# Mutations in a minibinder against protease synthase and sporulation negative regulatory protein PAI 1

The target is the bacterial protease synthase and sporulation negative regulatory protein PAI 1.

Target sequence: MIRRATPADAEALSTLSRTCFTQTFGHLYDPADLAAFLDEEYSPGVLRAELEDPHRATWLLIDDASEAAAQPDSSTADHPTAPDPASEAPTSSDSQSFIGYVTACPAHLPHPDAGPGDGEIQRLYILEGHQGGGRGTSLLNTALQWLERDGPRTLWIGVWSENYGAQRFYARHGFEVVGEYSFMVGNHADHELITRRLPRALDA

Starting binder sequence: MKEKLRKLLEEASPEAMKAYLAFEAYESDAETDEELIEAIIEHIEENAEERSEEVQYQDLKRFIRRYENLQ

The two are predicted to dock like this:
Amino acid sequence: MIRRATPADAEALSTLSRTCFTQTFGHLYDPADLAAFLDEEYSPGVLRAELEDPHRATWLLIDDASEAAAQPDSSTADHPTAPDPASEAPTSSDSQSFIGYVTACPAHLPHPDAGPGDGEIQRLYILEGHQGGGRGTSLLNTALQWLERDGPRTLWIGVWSENYGAQRFYARHGFEVVGEYSFMVGNHADHELITRRLPRALDA
Amino acid sequence: MKEKLRKLLEEASPEAMKAYLAFEAYESDAETDEELIEAIIEHIEENAEERSEEVQYQDLKRFIRRYENLQ
């Protein structure tokens, strides 16, 4: 299930986004540099401010089986390890409820053809083991439909140069590489590609 | 927030600051580092009712870092 995040989701989104980043990149960085980066980019306060911004939107991918996975062992219950999560709000602090997310925003990149009317997919993550089944396409399409809600526009996605799967995925959705820059965490540089999809309006 | 913005912008090149103002379509004759810093702060303060200063700071930070690390 995909639902739009609200400011009430800031703590859950912080946990999810830190987990996604750390699982993908955590072994590459000095632990102190990683911690500083996560606090700077993914703190609950920063994410709450971003969730309150009407020019941004985030959607959460919810695992339909997460309720069953979060339930206690049904075979025996010798002590209170068997709480029923049925009353649990969608803003679970447990990352098992949320398995991915996508964030749409105004473009903020220095490509000479980029402008303030352009949109960006800032982040798109699905936890390892939960990918496939069209979930990535569903998340991406949700964000793209929202970005183009007022008509076609130029859209941008940055993608890690060694993430070949994501590069192919975005290419299938019409994004092409038009530039690159170094993404810095502390002293470690990762090579990021700038990808763009032009508006595909009716040709006159 | 002004101190946070100044701390970021004092480390930015004038070229990056000019690129940001151009990207935001904010017209300015600013040329010196201090003039560019003041123009960016003014732009952010003028937009604060539509977009919070925290969100604008994050967008500015991402733009500046990307600009200064272009290949």

All structures and effects on binding described here are computed predictions, and none has been measured experimentally.

## V55A

V55A is a predicted loss for binding, so the starting sequence remains the working design. In the binder's fourth helix, V55 rests against target A49, E50 and D53, whereas alanine reaches only D53. The two missing methyl groups probably leave this patch less well filled.

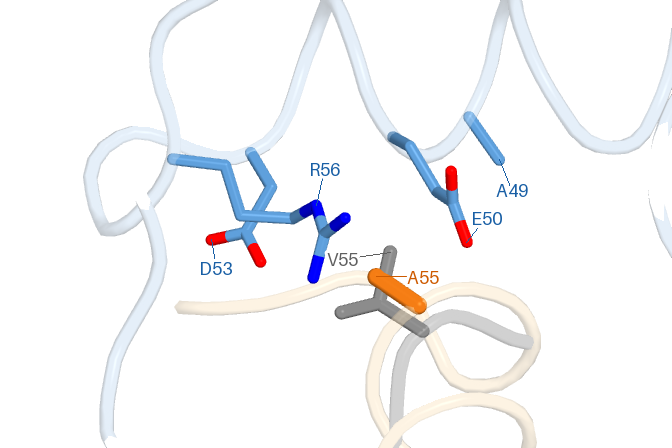
V55A beside target A49, E50, D53 and R56, with the old side chain in gray, the new one in orange and target residues in blue. Throughout, dashed lines are the polar contacts of just the one model drawn; the text follows the consensus of the predictions, so the two can differ.

## F23H+Q58K

The binding outlook for F23H+Q58K is likely negative, and the pair is dropped. In the binder's second helix, F23 lies along target loop residues A107, H108, A114, G115 and P116. Histidine hydrogen-bonds to the backbone of A107 and A114 but loses P116.

In the fourth helix, K58 exchanges glutamine's contact with target V46 for a hydrogen bond to the target E40 backbone and a salt bridge with E41. Binder K61 loses its own bridge to E41, and binder E54 leaves target A49. The lysine may simply take over a neighbor's partner, although either mutation could be responsible.

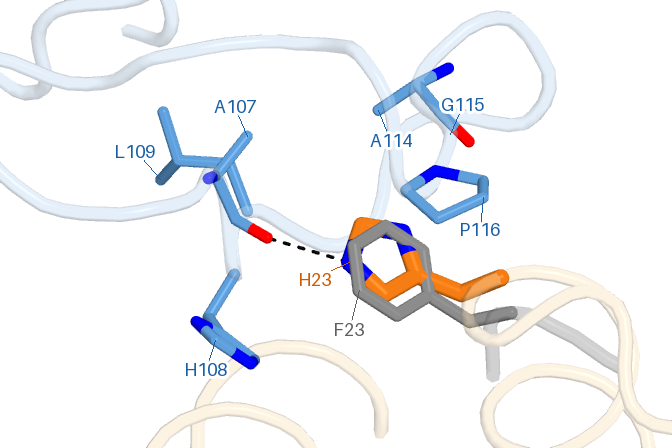
F23H with target A107, H108, A114, G115 and P116.

## F23S

For F23S, the computed verdict on binding is neutral, and the working design keeps phenylalanine. Serine only grazes target H108 and P116, while binder A25 gains contact with P116. The aromatic ring therefore seems dispensable, perhaps partly because A25 compensates.

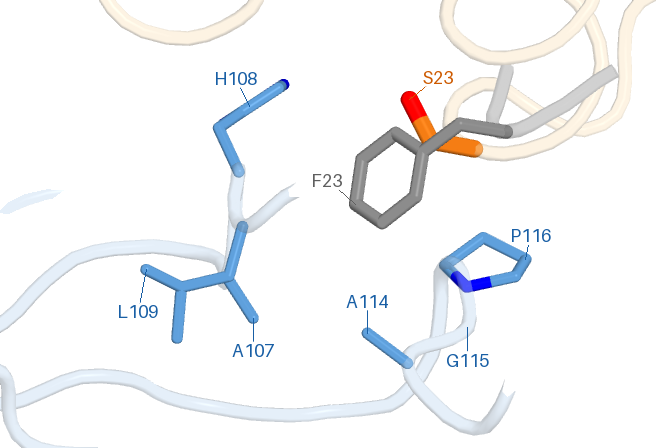
F23S with target H108, P116 and neighboring loop residues.

## R65Y

With R65Y in place, the binder is predicted to roughly match the working design, which stays unchanged. R65, in the binder's fourth helix, forms a salt bridge with target E40, while tyrosine merely brushes target F183. That bridge may matter little because binder K61 also pairs with E40.

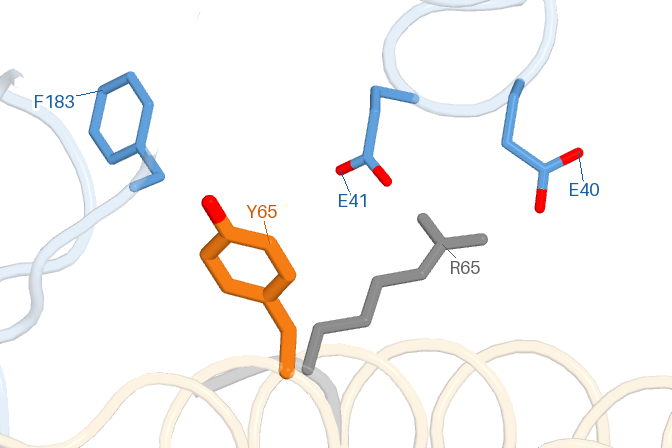
R65Y with target E40, E41 and F183.

## R66Y

R66Y is an expected loss for binding and is discarded. From the binder's fourth helix, R66 forms a salt bridge with target E120, hydrogen-bonds to Y181 and the H108 backbone, and lies against L109, P110 and Y181. Tyrosine cannot be placed reliably, so its contacts are unknown. Arginine plausibly suits this site by combining a long aliphatic stem with a charged tip that donates hydrogen bonds.

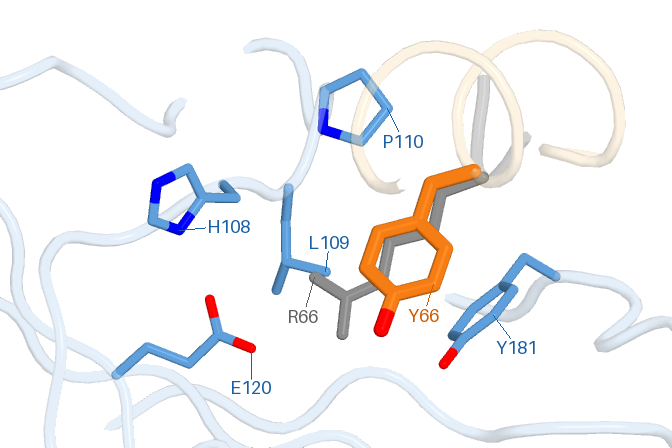
R66Y with target H108, L109, P110, E120 and Y181.

## R62Y

The predicted outlook for R62Y is negative, so arginine stays. Binder R62, also in the fourth helix, bridges the helical target residues E41 and E50, despite the nearby positive charges of target R56 and R123. The tyrosine's placement is uncertain, but an uncharged ring cannot replace those salt bridges.

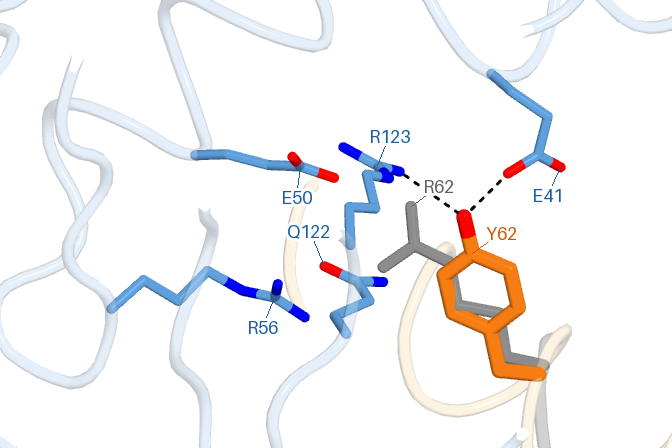
R62Y with target E41, E50, R56 and R123.

## E50Y+Q71H

The modeled effect of E50Y+Q71H on binding is unfavorable, and neither mutation is kept. Binder E50, in the third helix, hydrogen-bonds to target H55, whereas tyrosine only skims target P54. At the binder's C-terminus, histidine retains Q71's hydrogen bond to target S182, adds one to H191, and lies against Y181 and H191 instead of E180. Losing the H55 bond may outweigh these additions, but the two effects are not separated.

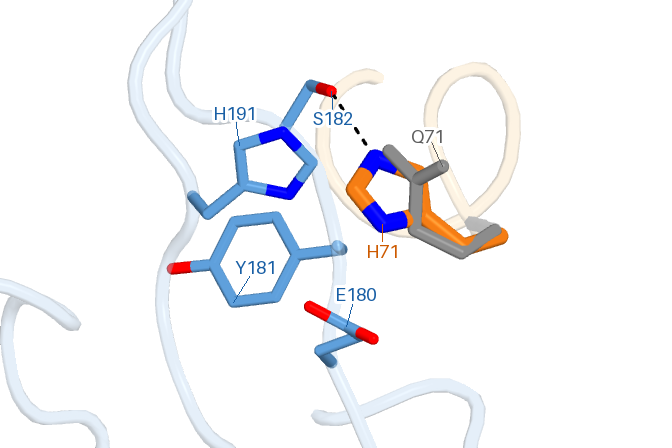
Q71H with target E180, Y181, S182 and H191.

## E50S+R62K

Carrying E50S+R62K, the binder is predicted to fall far below the working design, and the variant is set aside. Neither new side chain has a dependable modeled position. Shortening both could compromise the hydrogen bond to target H55 and the bridges to target E41 and E50, even though lysine preserves the positive charge.

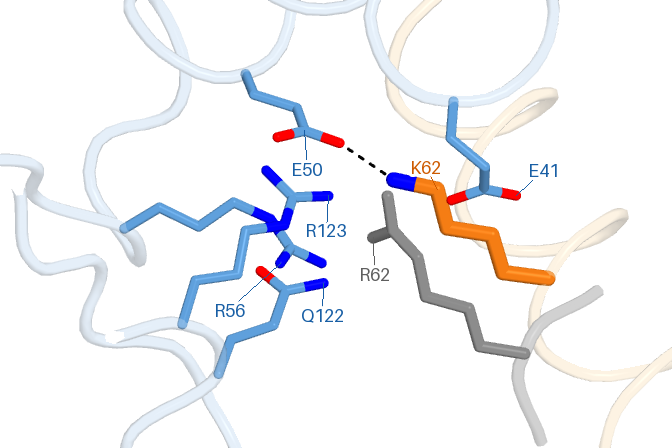
R62K with target E41, E50, R56 and R123.

## F23M+R65K

F23M+R65K is a predicted gain for binding and becomes the working design. Methionine keeps phenylalanine's contacts with target H108, A114 and G115, but here lacks those with A107 and P116. K65 gives up the salt bridge to target E40 and only brushes E40 and S182. Elsewhere, binder Y20 settles against target H108, and binder R51 against target D53. A flexible methionine may let its neighbors fit more closely, though neither mutation can be credited alone.

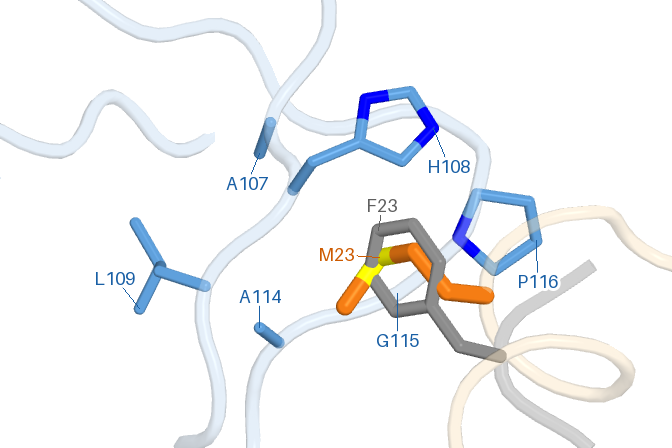
F23M with target A107, H108, A114, G115 and P116.

## F63Y

The modeled binding outlook for F63Y is positive, and it joins F23M+R65K in the working design. Both rings reach from the binder's fourth helix to target H108, L109 and P110. Tyrosine preserves this aromatic packing and adds a hydroxyl, but no new contact explains the improvement.

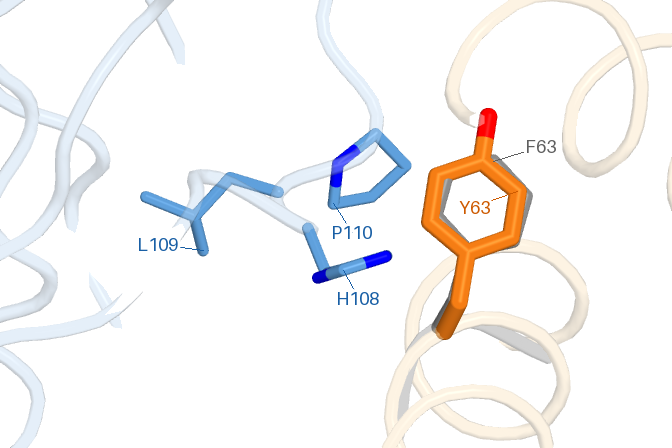
F63Y with target H108, L109 and P110.

## R62K

Assessed alone, R62K is predicted to be strongly unfavorable for binding and is rejected. Lysine keeps the salt bridge to target E41 but loses the one to target E50, while remaining near the like charge of target R123. An added contact between binder Q71 and target E180 does not make up the difference. Arginine's longer reach and broad guanidinium group probably let it span both glutamates, so charge alone seems insufficient.

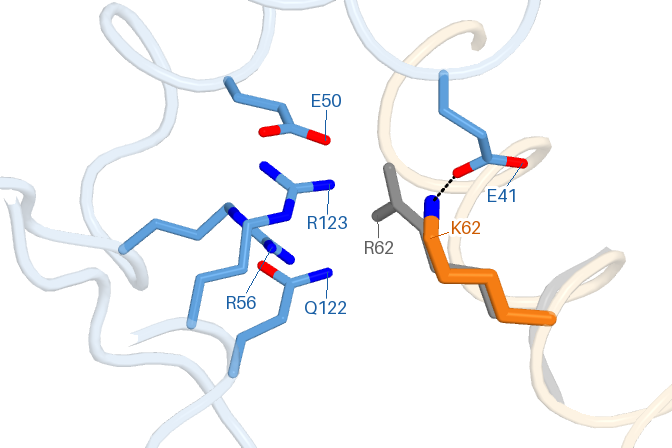
R62K among target E41, E50, R56, Q122 and R123.

## D59S+N69Q

With D59S+N69Q, the binder is expected to underperform the working design by a wide margin, and both fourth-helix mutations are dropped. Binder D59 forms a salt bridge with target R56 and touches H108, whereas serine makes no lasting contact. Binder M23 also loses target A107, which it touches in the working design, and binder R66 loses its bond to the H108 backbone.

Q69 preserves N69's backbone hydrogen bond with target S182 and its contacts with S182 and M184. This points to D59S as the likelier cause, without isolating it.

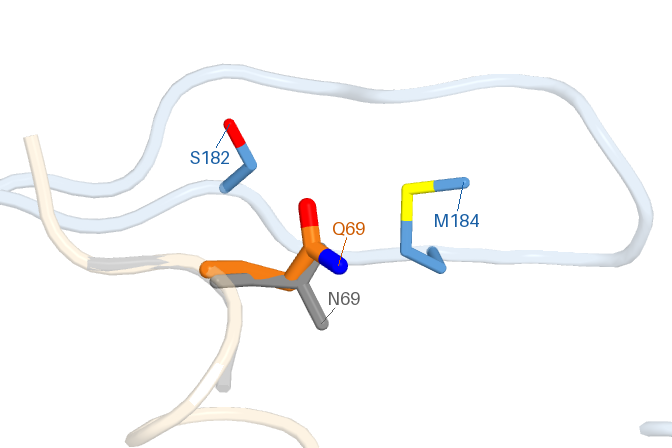
N69Q with target S182 and M184.

## N69I

N69I is a computed loss for binding and is not retained. Isoleucine still lies against target S182 and M184, but the backbone-to-backbone hydrogen bond with S182 disappears. Its β-branched side chain may hinder the geometry this bond requires near the end of the helix.

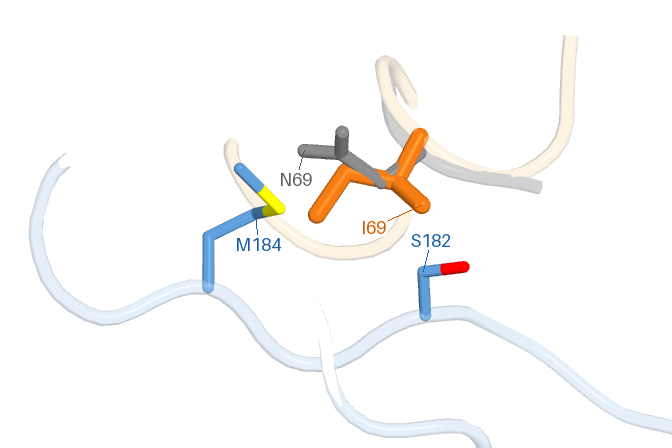
N69I beside target S182 and M184.

## Q58G

The binding outlook for Q58G is likely neutral, and glutamine stays in the working design. Binder Q58 touches target V46, while glycine has no persistent partner. The V46 contact thus appears to contribute little.

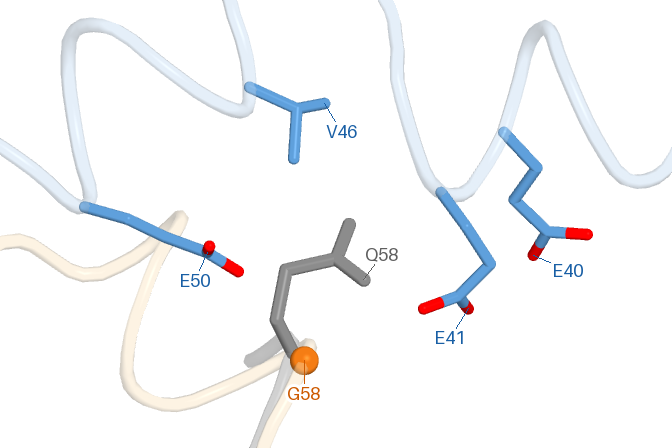
Q58G with target E40, E41, V46 and E50.

## R62D+N69H

For R62D+N69H, the binding prediction is strongly unfavorable, and the working design stands. Aspartate removes both salt bridges of binder R62 and puts a negative charge near target E41. Histidine keeps N69's contacts with target S182 and M184 but loses the backbone bond.

Contacts around target H108 also change: binder M23 moves to it from target A107, binder E24 loses its hydrogen bond to it, and binder R66 bonds to its side chain instead of its backbone. Charge repulsion and the lost bonds probably both contribute.

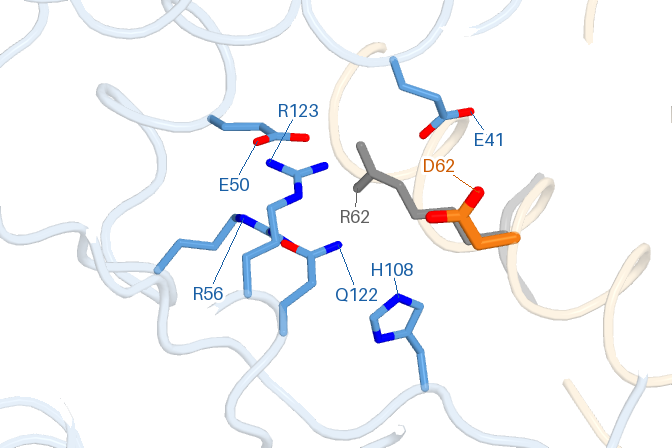
R62D with target E41, E50, R56, H108 and R123.

## D59G

With D59G in place, the binder is predicted to trail far behind the working design, so aspartate stays. The modeled pose is unreliable, but glycine has no side chain to pair with target R56 or rest against H108, and it may also weaken the helix. This single mutation supports the earlier suspicion that binder D59 matters.

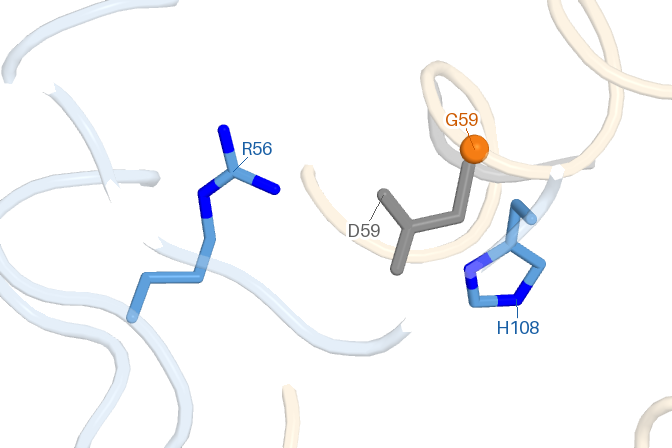
D59G with target R56 and H108.

## N69G

N69G is a predicted gain for binding and enters the working design. Glycine sheds asparagine's packing against target S182 and M184 yet keeps the backbone hydrogen bond with S182. Isoleucine does the reverse and fares worse, which suggests that the bond matters more than the packing. Glycine's conformational freedom may allow it to form with less strain.

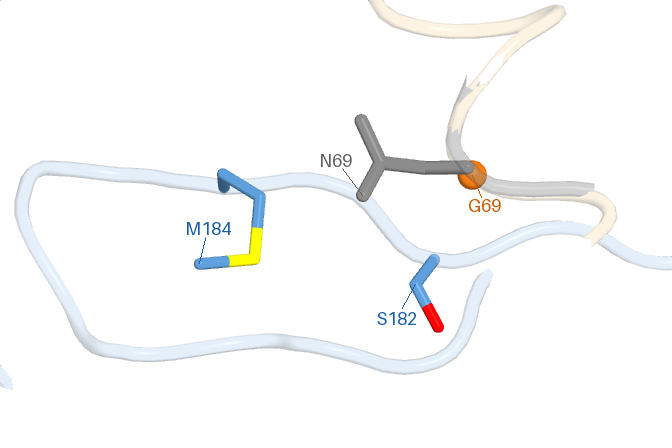
N69G with target S182 and M184.

## F23M+F63Y+R65K+N69G

The best design overall carries F23M+F63Y+R65K+N69G. It is predicted to bind far better than the starting sequence, and its interface is modeled with confidence.

Final binder sequence: MKEKLRKLLEEASPEAMKAYLAMEAYESDAETDEELIEAIIEHIEENAEERSEEVQYQDLKRYIKRYEGLQ

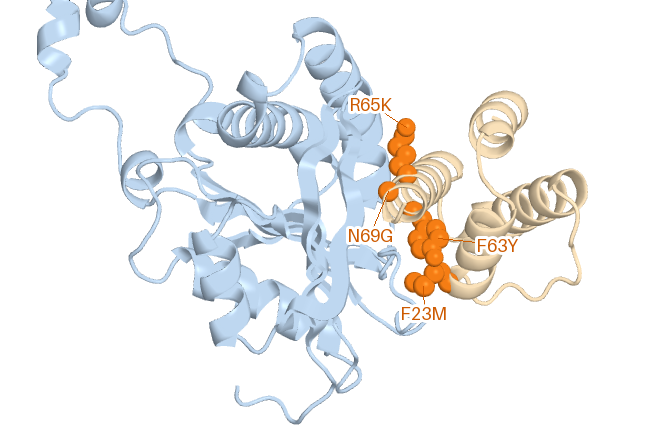
The final complex, with the target in pale blue, the binder in pale orange and the side chains that differ from the start as orange spheres.

Against this target, the predictions favor a binder whose fourth helix matches a mixed pattern of charges: aspartate at 59 for target R56, arginine at 62 to span target E41 and E50, and arginine at 66 for target E120, Y181 and the H108 loop. Around these, they favor valine over alanine at 55, tyrosine at 63 against that loop, and glycine at 69 with its backbone bonded to target S182. Methionine at 23 and lysine at 65 are favored as a pair, while retaining binder E50 for target H55 is supported only by double mutations.

Binder positions 23, 58 and 65 each tolerate a mutation that removes contacts, and added polar contacts do not guarantee a predicted gain. The changes to avoid are stripping the acidic side chain from 59, replacing R62 even with lysine, exchanging R66 for tyrosine, and placing a residue at 69 that disrupts the backbone hydrogen bond.